A glutamate stands out beside a largely nonpolar stretch of strands on this target, a cupin type-2 domain-containing protein from Vibrio. The binder is a helical minibinder of 68 residues. Every structure and binding effect described here is predicted by computation rather than measured.

Target sequence: MFFSQKNEQWQFVEPGIERCIMNWNDELMAVKVRFSHLAVGVAHKHSLHTQLSYVLAGRFEAQLGDRTCVLETGDSFLAAKECIHGVIALAEGSVLLDVFTPVRSDFLA

Starting binder: DDDEALLEFLRAVQRYSAKHGNSIASQLARFARKAGPEFLEKVMELMETGNPEEAIEELIELAKKYNQ

Backbone model:
Amino acid sequence: MFFSQKNEQWQFVEPGIERCIMNWNDELMAVKVRFSHLAVGVAHKHSLHTQLSYVLAGRFEAQLGDRTCVLETGDSFLAAKECIHGVIALAEGSVLLDVFTPVRSDFLA
Amino acid sequence: DDDEALLEFLRAVQRYSAKHGNSIASQLARFARKAGPEFLEKVMELMETGNPEEAIEELIELAKKYNQ
């Protein structure tokens, strides 16, 4: 299954944050999330999903558990189930590639 | 420096959200980005006290009043 960026559809999530759903099946889902400067993906956890987040563009201050790290383009973090994670975008137009297993069916409604 | 004060506040919001799992934290973060210099001055004052968790709770209560 291919996904072309020509077919990107950006959904409003909240002011300063947009989401683009890419490929998915029942086992995996890839999503891009785009942030304005200092927009916040507030810290939370998932009971049902493991999440890999890769910085496609810009910079983030990421929280993972009780640790924080500034991630540049090309860096990543892995949040296991029940692991607290969140981000603060440190540059305008910062983008995460989020990969979930299993699928985030709540994004498909 | 306004961006730096906002960033310190957003770090406190993240600590609060990690500890309490409170959905109001995202509303407060959005409000902080929107409200501009008055809110940032309040943030700077509260961060100088050295007790960000109490500051966050006060700001959450304030934000509830403005969202009525």

That glutamate is the target's E61, and the nonpolar surface includes its L38, V40, V42 and I88. Binder helices 1 and 2 face this site. All substitutions are in the binder, and each mutant is built on and compared with the baseline, the best design so far.

## Mutant 1: D3N and S17L

In helix 1, D3 rests on target L38, while S17 touches target A43 and hydrogen-bonds to its backbone. The mutant underperforms in silico, with no reliable placement on the target. Leucine lacks serine's hydroxyl and may crowd the A43 loop, though the lost charge at position 3 could also matter.

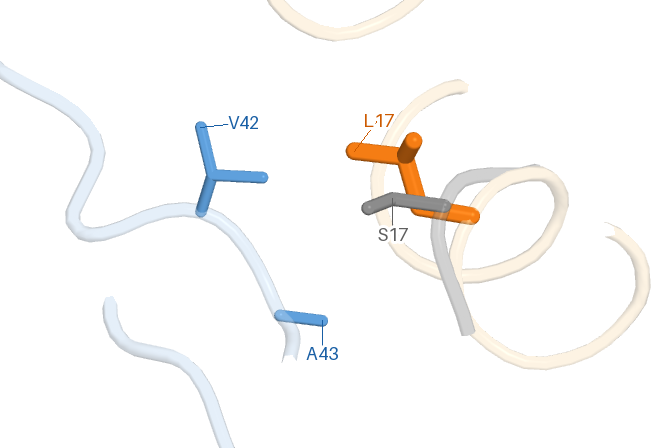
S17L near target V42 and A43, with the old side chain gray, the new one orange and target residues blue. These views use one predicted model apiece and draw its polar contacts as dashes; the text goes by what most predictions agree on, which may be fewer bonds.

## Mutant 2: R11A and R33N

R11, in helix 1, forms a salt bridge with target E61. R33, in helix 2, hydrogen-bonds to the target's P15 backbone and lies against its L38 and A39. The predicted effect is negative, and the binding mode becomes uncertain. Alanine cannot pair with a glutamate, and asparagine may fall short of the surface arginine covered.

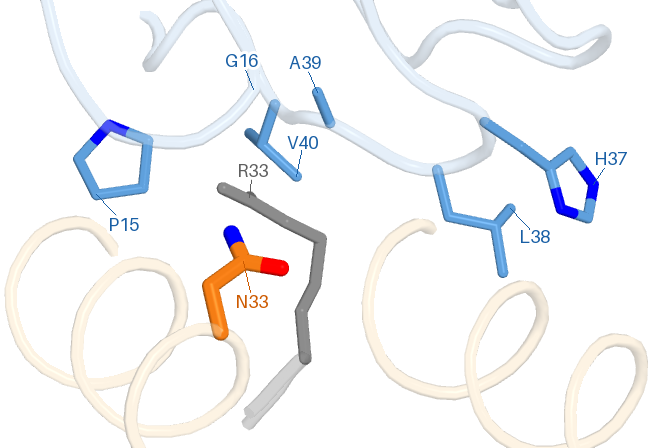
R33N with target P15, G16 and H37 to V40.

## Mutant 3: S17K and R30Y

S17 bonds to the target's A43 backbone, and R30, in helix 2, pairs with target E14 and touches P15. This combination is predicted to be damaging, and no trustworthy complex emerges. Tyrosine gives up the charge pairing, while lysine may be too long for position 17.

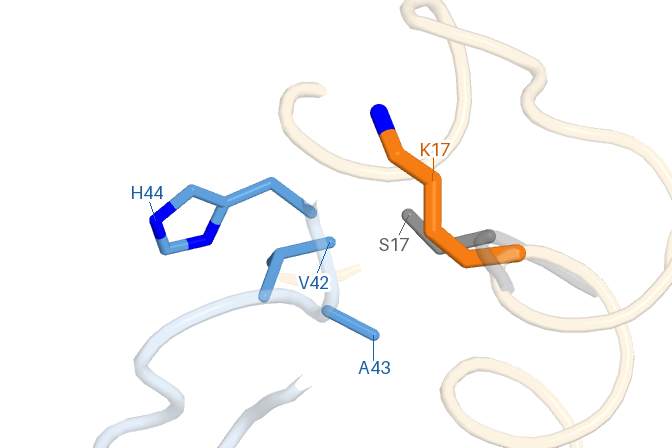
S17K beside target V42, A43 and H44.

## Mutant 4: D3L, L6A and R11H

D3 and L6 both lean on target L38, and R11 pairs with target E61. The modelled interaction gets much weaker, leaving the binder's position unresolved. Alanine would cover less of L38, and histidine, short and mostly neutral, is probably a poor stand-in for arginine.

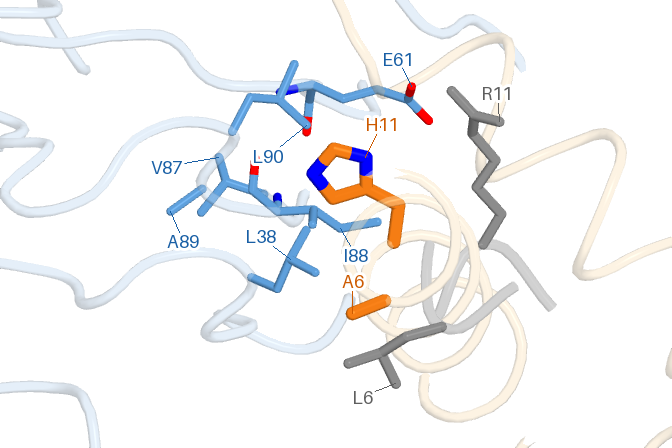
R11H and L6A, overlaid on the baseline pose, with target L38, E61 and V87 to L90.

## Mutant 5: L7Y and R11L

L7, in helix 1, contacts target I88 and L90, one turn from R11's bridge to target E61. The mutant is predicted to bind more weakly and has no dependable pose. Leucine leaves E61 without its partner, and a tyrosine ring may not fit where L7 sat.

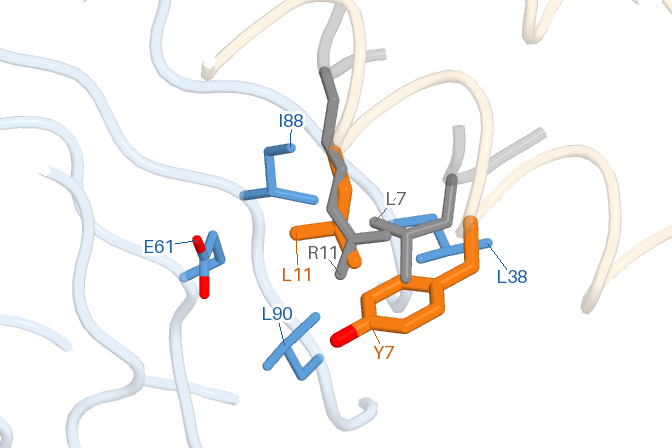
L7Y and R11L near target L38, E61, I88 and L90.

## Mutant 6: L10V and A18M

In helix 1, L10 nestles among target L38, V40 and I88, while A18 only grazes target A43, Q63 and I84. The pair underperforms in silico, without a convincing docked arrangement. Valine branches close to the backbone and is less suited to a helix, and methionine may need more room than position 18 offers.

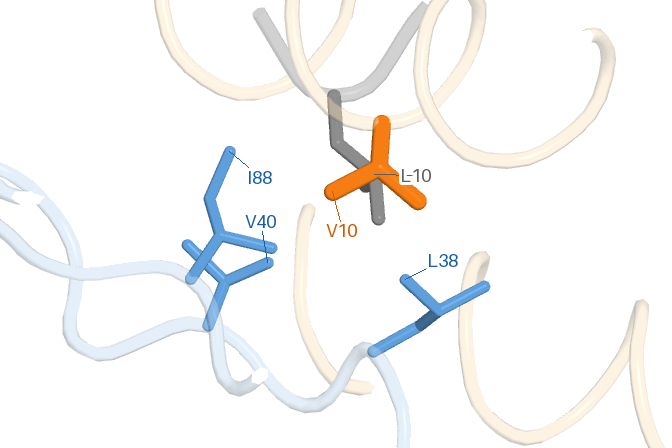
L10V among target L38, V40 and I88.

## Mutant 7: Q14F and S17F

Q14, in helix 1, hydrogen-bonds to the target backbone at G41, A43 and V87 and touches V40, V42 and I88. S17 also bonds to target A43. The predicted effect is negative, and where the binder sits is unclear. Phenylalanine side chains cannot make these bonds, so they would probably cover polar backbone groups without satisfying them.

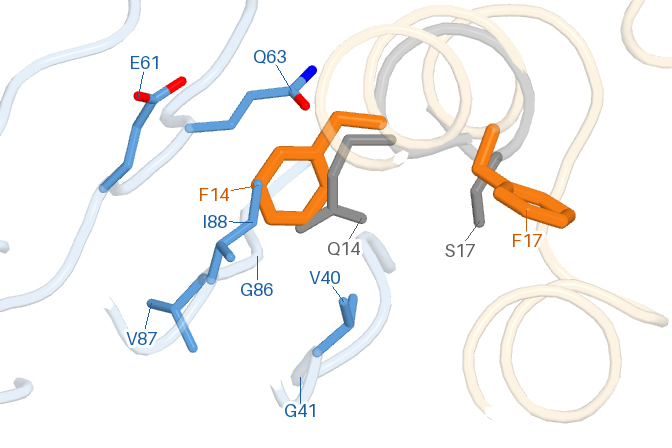
Q14F and S17F with target V40, G41, E61, Q63 and G86 to I88.

## Mutant 8: Q14N and R30K

Q14 bonds to the backbone of target G41, A43 and V87, and R30 pairs with target E14. The modelled interaction gets weaker, and no pose can be trusted. Both substitutions keep the general chemistry but alter reach and bonding geometry. Either could be responsible.

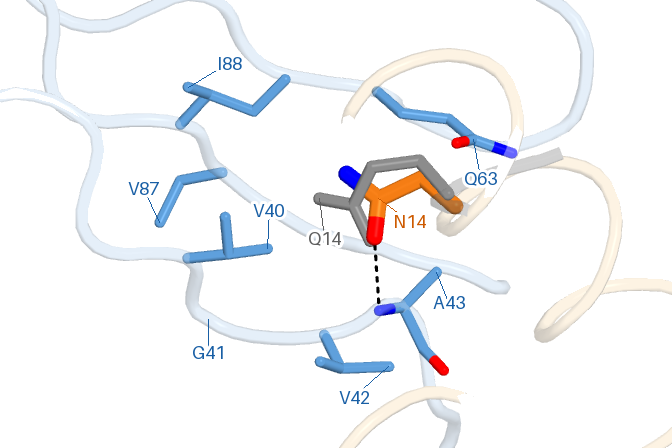
Q14N near target V40 to A43, Q63, V87 and I88.

## Mutant 9: L10A and M44I

L10 lies on target L38, V40 and I88, whereas M44, in helix 3, has no lasting target contact. The mutant outperforms in silico and becomes the baseline.

Of those partners, A10 keeps only I88, and I44 stays off the interface. Binder L7 now reaches target L38, V13 meets target V42, and N22 meets target H44. In helix 2, S26 and A29 loosen their contacts and R33 loses its bond to target P15. A smaller residue at position 10 may let helix 1 settle differently, but an internal effect of I44 cannot be excluded.

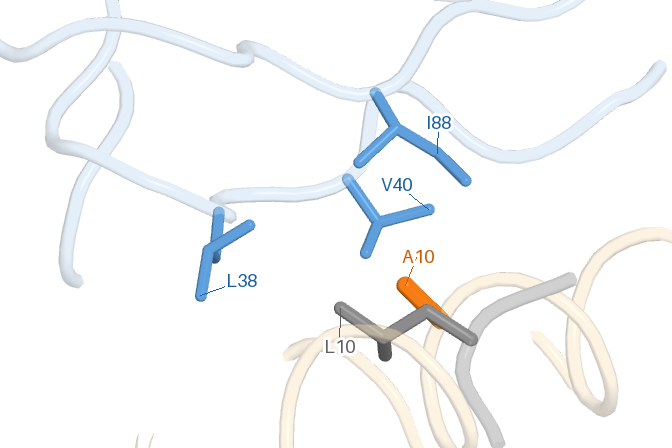
L10A among target L38, V40 and I88.

## Mutant 10: L7K and R11H

L7 now spans target L38 and I88, and R11 still pairs with target E61. The substitutions are predicted to be damaging. K7 retains only L38, while H11 touches I88 and hydrogen-bonds to E61. That bond probably does not make up for the salt bridge, and lysine brings charge to a nonpolar patch.

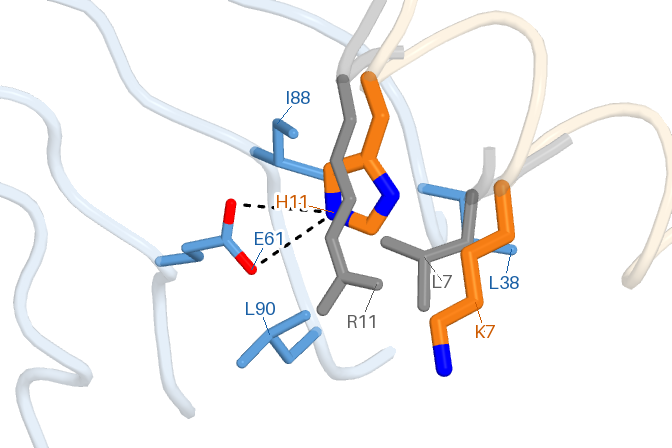
R11H and L7K with target L38, E61, I88 and L90.

## Mutant 11: A18V, A29G and R30H

A18 contacts target I84. In helix 2, A29 brushes target V40 and V42, and R30 lies against target E14. The mutant is predicted to bind more weakly.

V18 shifts to target A43, G29 skims L38, and H30 moves to P15 and G16. Binder S26 gains a hydrogen bond to target E14, but S17 loses its bond to target A43. Removing the positive charge near E14 may be costly, and glycine may loosen the helix.

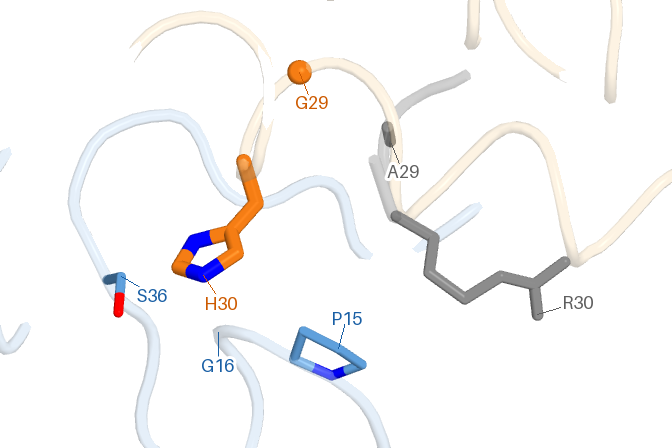
R30H and A29G near target P15, G16 and S36, with the baseline binder overlaid on the mutant's pose.

## Mutant 12: S17A and R33Y

S17 bonds to the backbone of target A43, and R33 now bonds to that of target H37. The predicted effect is positive, and both substitutions carry forward.

A17 still touches A43, so the serine's hydrogen bond appears dispensable here. Y33 keeps a bond to the H37 backbone and adds packing on target P15, G16 and A39. Tyrosine's flat ring and hydroxyl plausibly suit this mix of nonpolar surface and backbone, though helix-favoring alanine may help too.

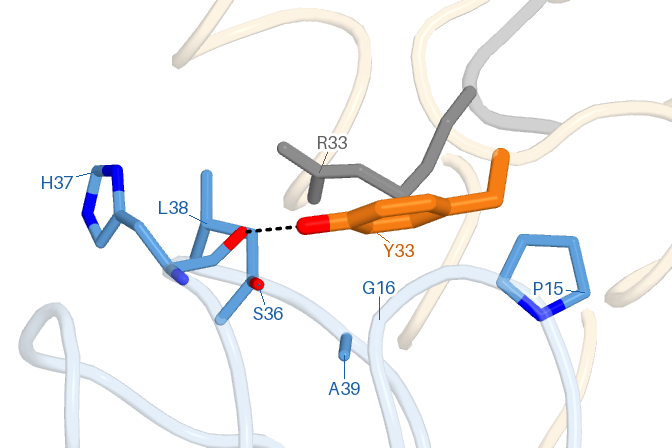
R33Y with target P15, G16 and S36 to A39.

## Mutant 13: Q14V and A29E

Q14 bonds to the target backbone at G41, A43 and V87, while A29 just skirts target V42. The mutant underperforms in silico by a wide margin and finds no credible pose. Valine removes the amide that makes those bonds, and glutamate puts a charge near nonpolar surface.

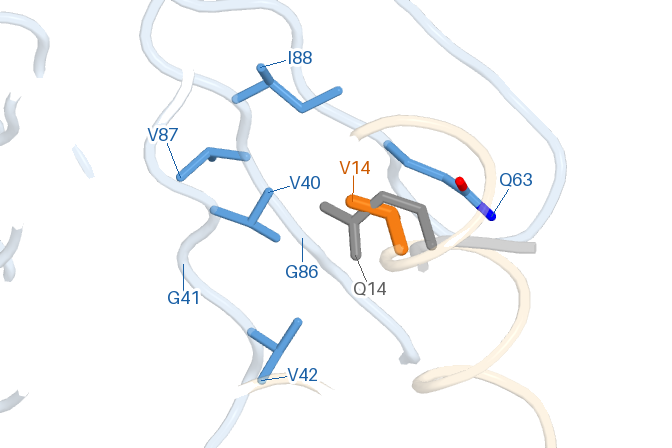
Q14V near target V40 to V42, Q63 and G86 to I88.

## Mutant 14: S26R and A29V

Both helix 2 residues make only glancing contact with target V42. The modelled interaction gets stronger, giving a new baseline.

R26 lies along V42 and forms a salt bridge with target E14, while V29 still only brushes V42. Binder L7 picks up target I88, although Q14 and A17 lose packing on target A43 and N22 draws away from target H44. Arginine's long stem and charged tip offer the likelier explanation, but it is not tested alone.

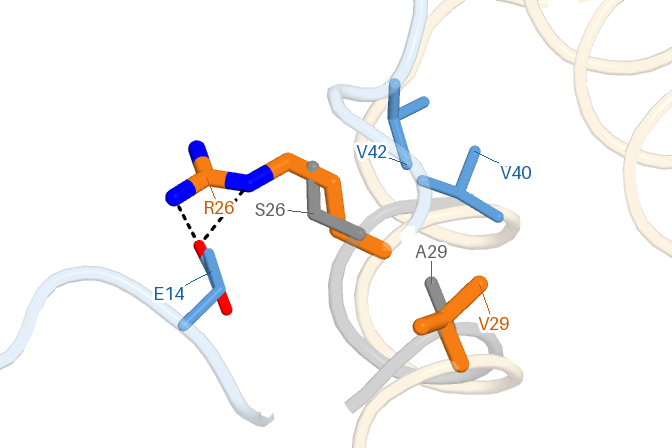
S26R and A29V beside target E14, V40 and V42.

## Mutant 15: Q14N, N22S and A63M

Q14 bonds to the backbone of target G41, A43 and V87. N22, in helix 2, lightly touches target V42, A43 and H44, and A63, in helix 4, has no persistent target contact. The trio is predicted to be advantageous and is kept.

N14 retains the G41 and A43 bonds, loses the V87 bond, and packs on V42 and A43. S22 stays peripheral and M63 stays off the interface. Binder A10 gains target V40, R11 gains I88, and A17 regains A43, suggesting that the shorter amide lets helix 1 sit closer. Q14N also appears in mutant 8, which underperforms, so its value may depend on the accompanying residues.

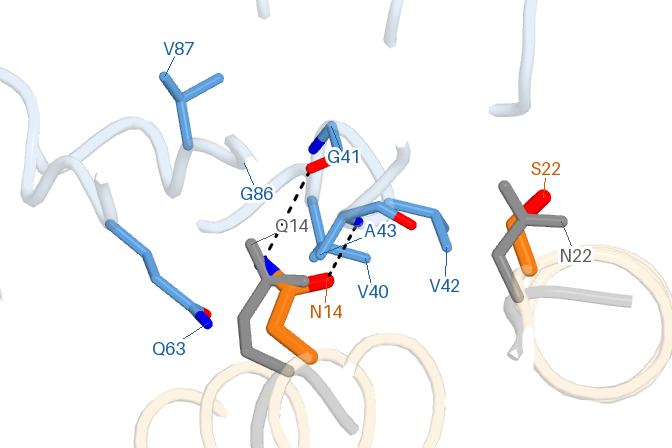
Q14N and N22S with target V40 to A43, Q63, G86 and V87.

## Mutant 16: D3E and E41R

D3 touches target H37 and L38, while E41, in helix 3, makes no regular target contact. The pair is predicted to be tolerated, performing about the same, and the baseline stands. E3 keeps only H37, R41 stays off the interface, and binder V29 loses contact with target V40. These peripheral changes seem to matter little.

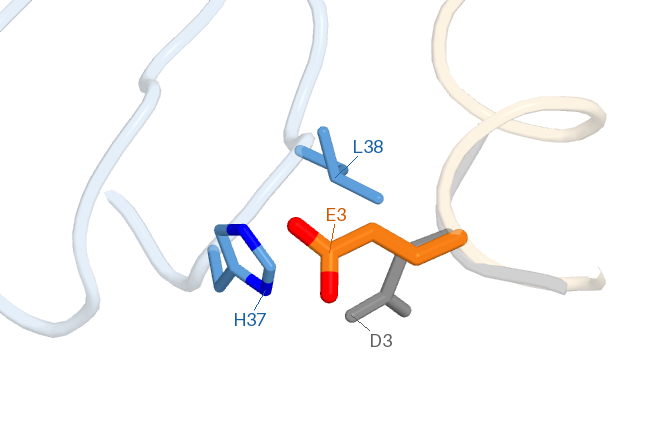
D3E beside target H37 and L38.

## The resulting design

Mutant 15 is the best overall, carrying L10A, Q14N, S17A, N22S, S26R, A29V, R33Y, M44I and A63M. It far outperforms the starting design in silico, and its interface is predicted with confidence.

Final binder: DDDEALLEFARAVNRYAAKHGSSIARQLVRFAYKAGPEFLEKVIELMETGNPEEAIEELIELMKKYNQ

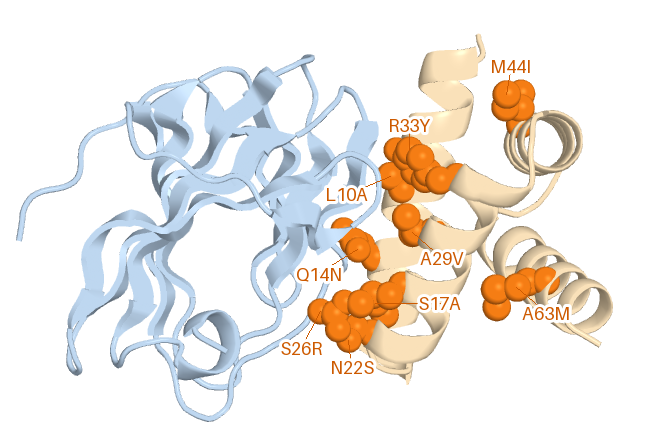
The final complex, with the target pale blue, the binder pale orange and side chains that differ from the start as orange spheres.

## What the target wants

On binder helix 1, the predictions favor an amide at position 14 to hydrogen-bond with the target backbone at G41 and A43, and arginine at 11 to pair with target E61. Leucine at 7 covers target L38 and I88. Alanines suit positions 10, 17 and 18, facing target V40 and I88, A43, and I84 respectively.

On helix 2, they favor arginines at 26 and 30 near target E14. In the final model, R30 holds the salt bridge while R26 rests on target V42. Valine at 29 meets target V40, and tyrosine at 33 lies against target P15.

The predictions disfavor replacing R11 or R30, nonpolar side chains at 14, large ones at 17, tyrosine or lysine at 7, and glycine or glutamate at 29. Because every mutant combines substitutions, these preferences are inferred from patterns and none is established alone.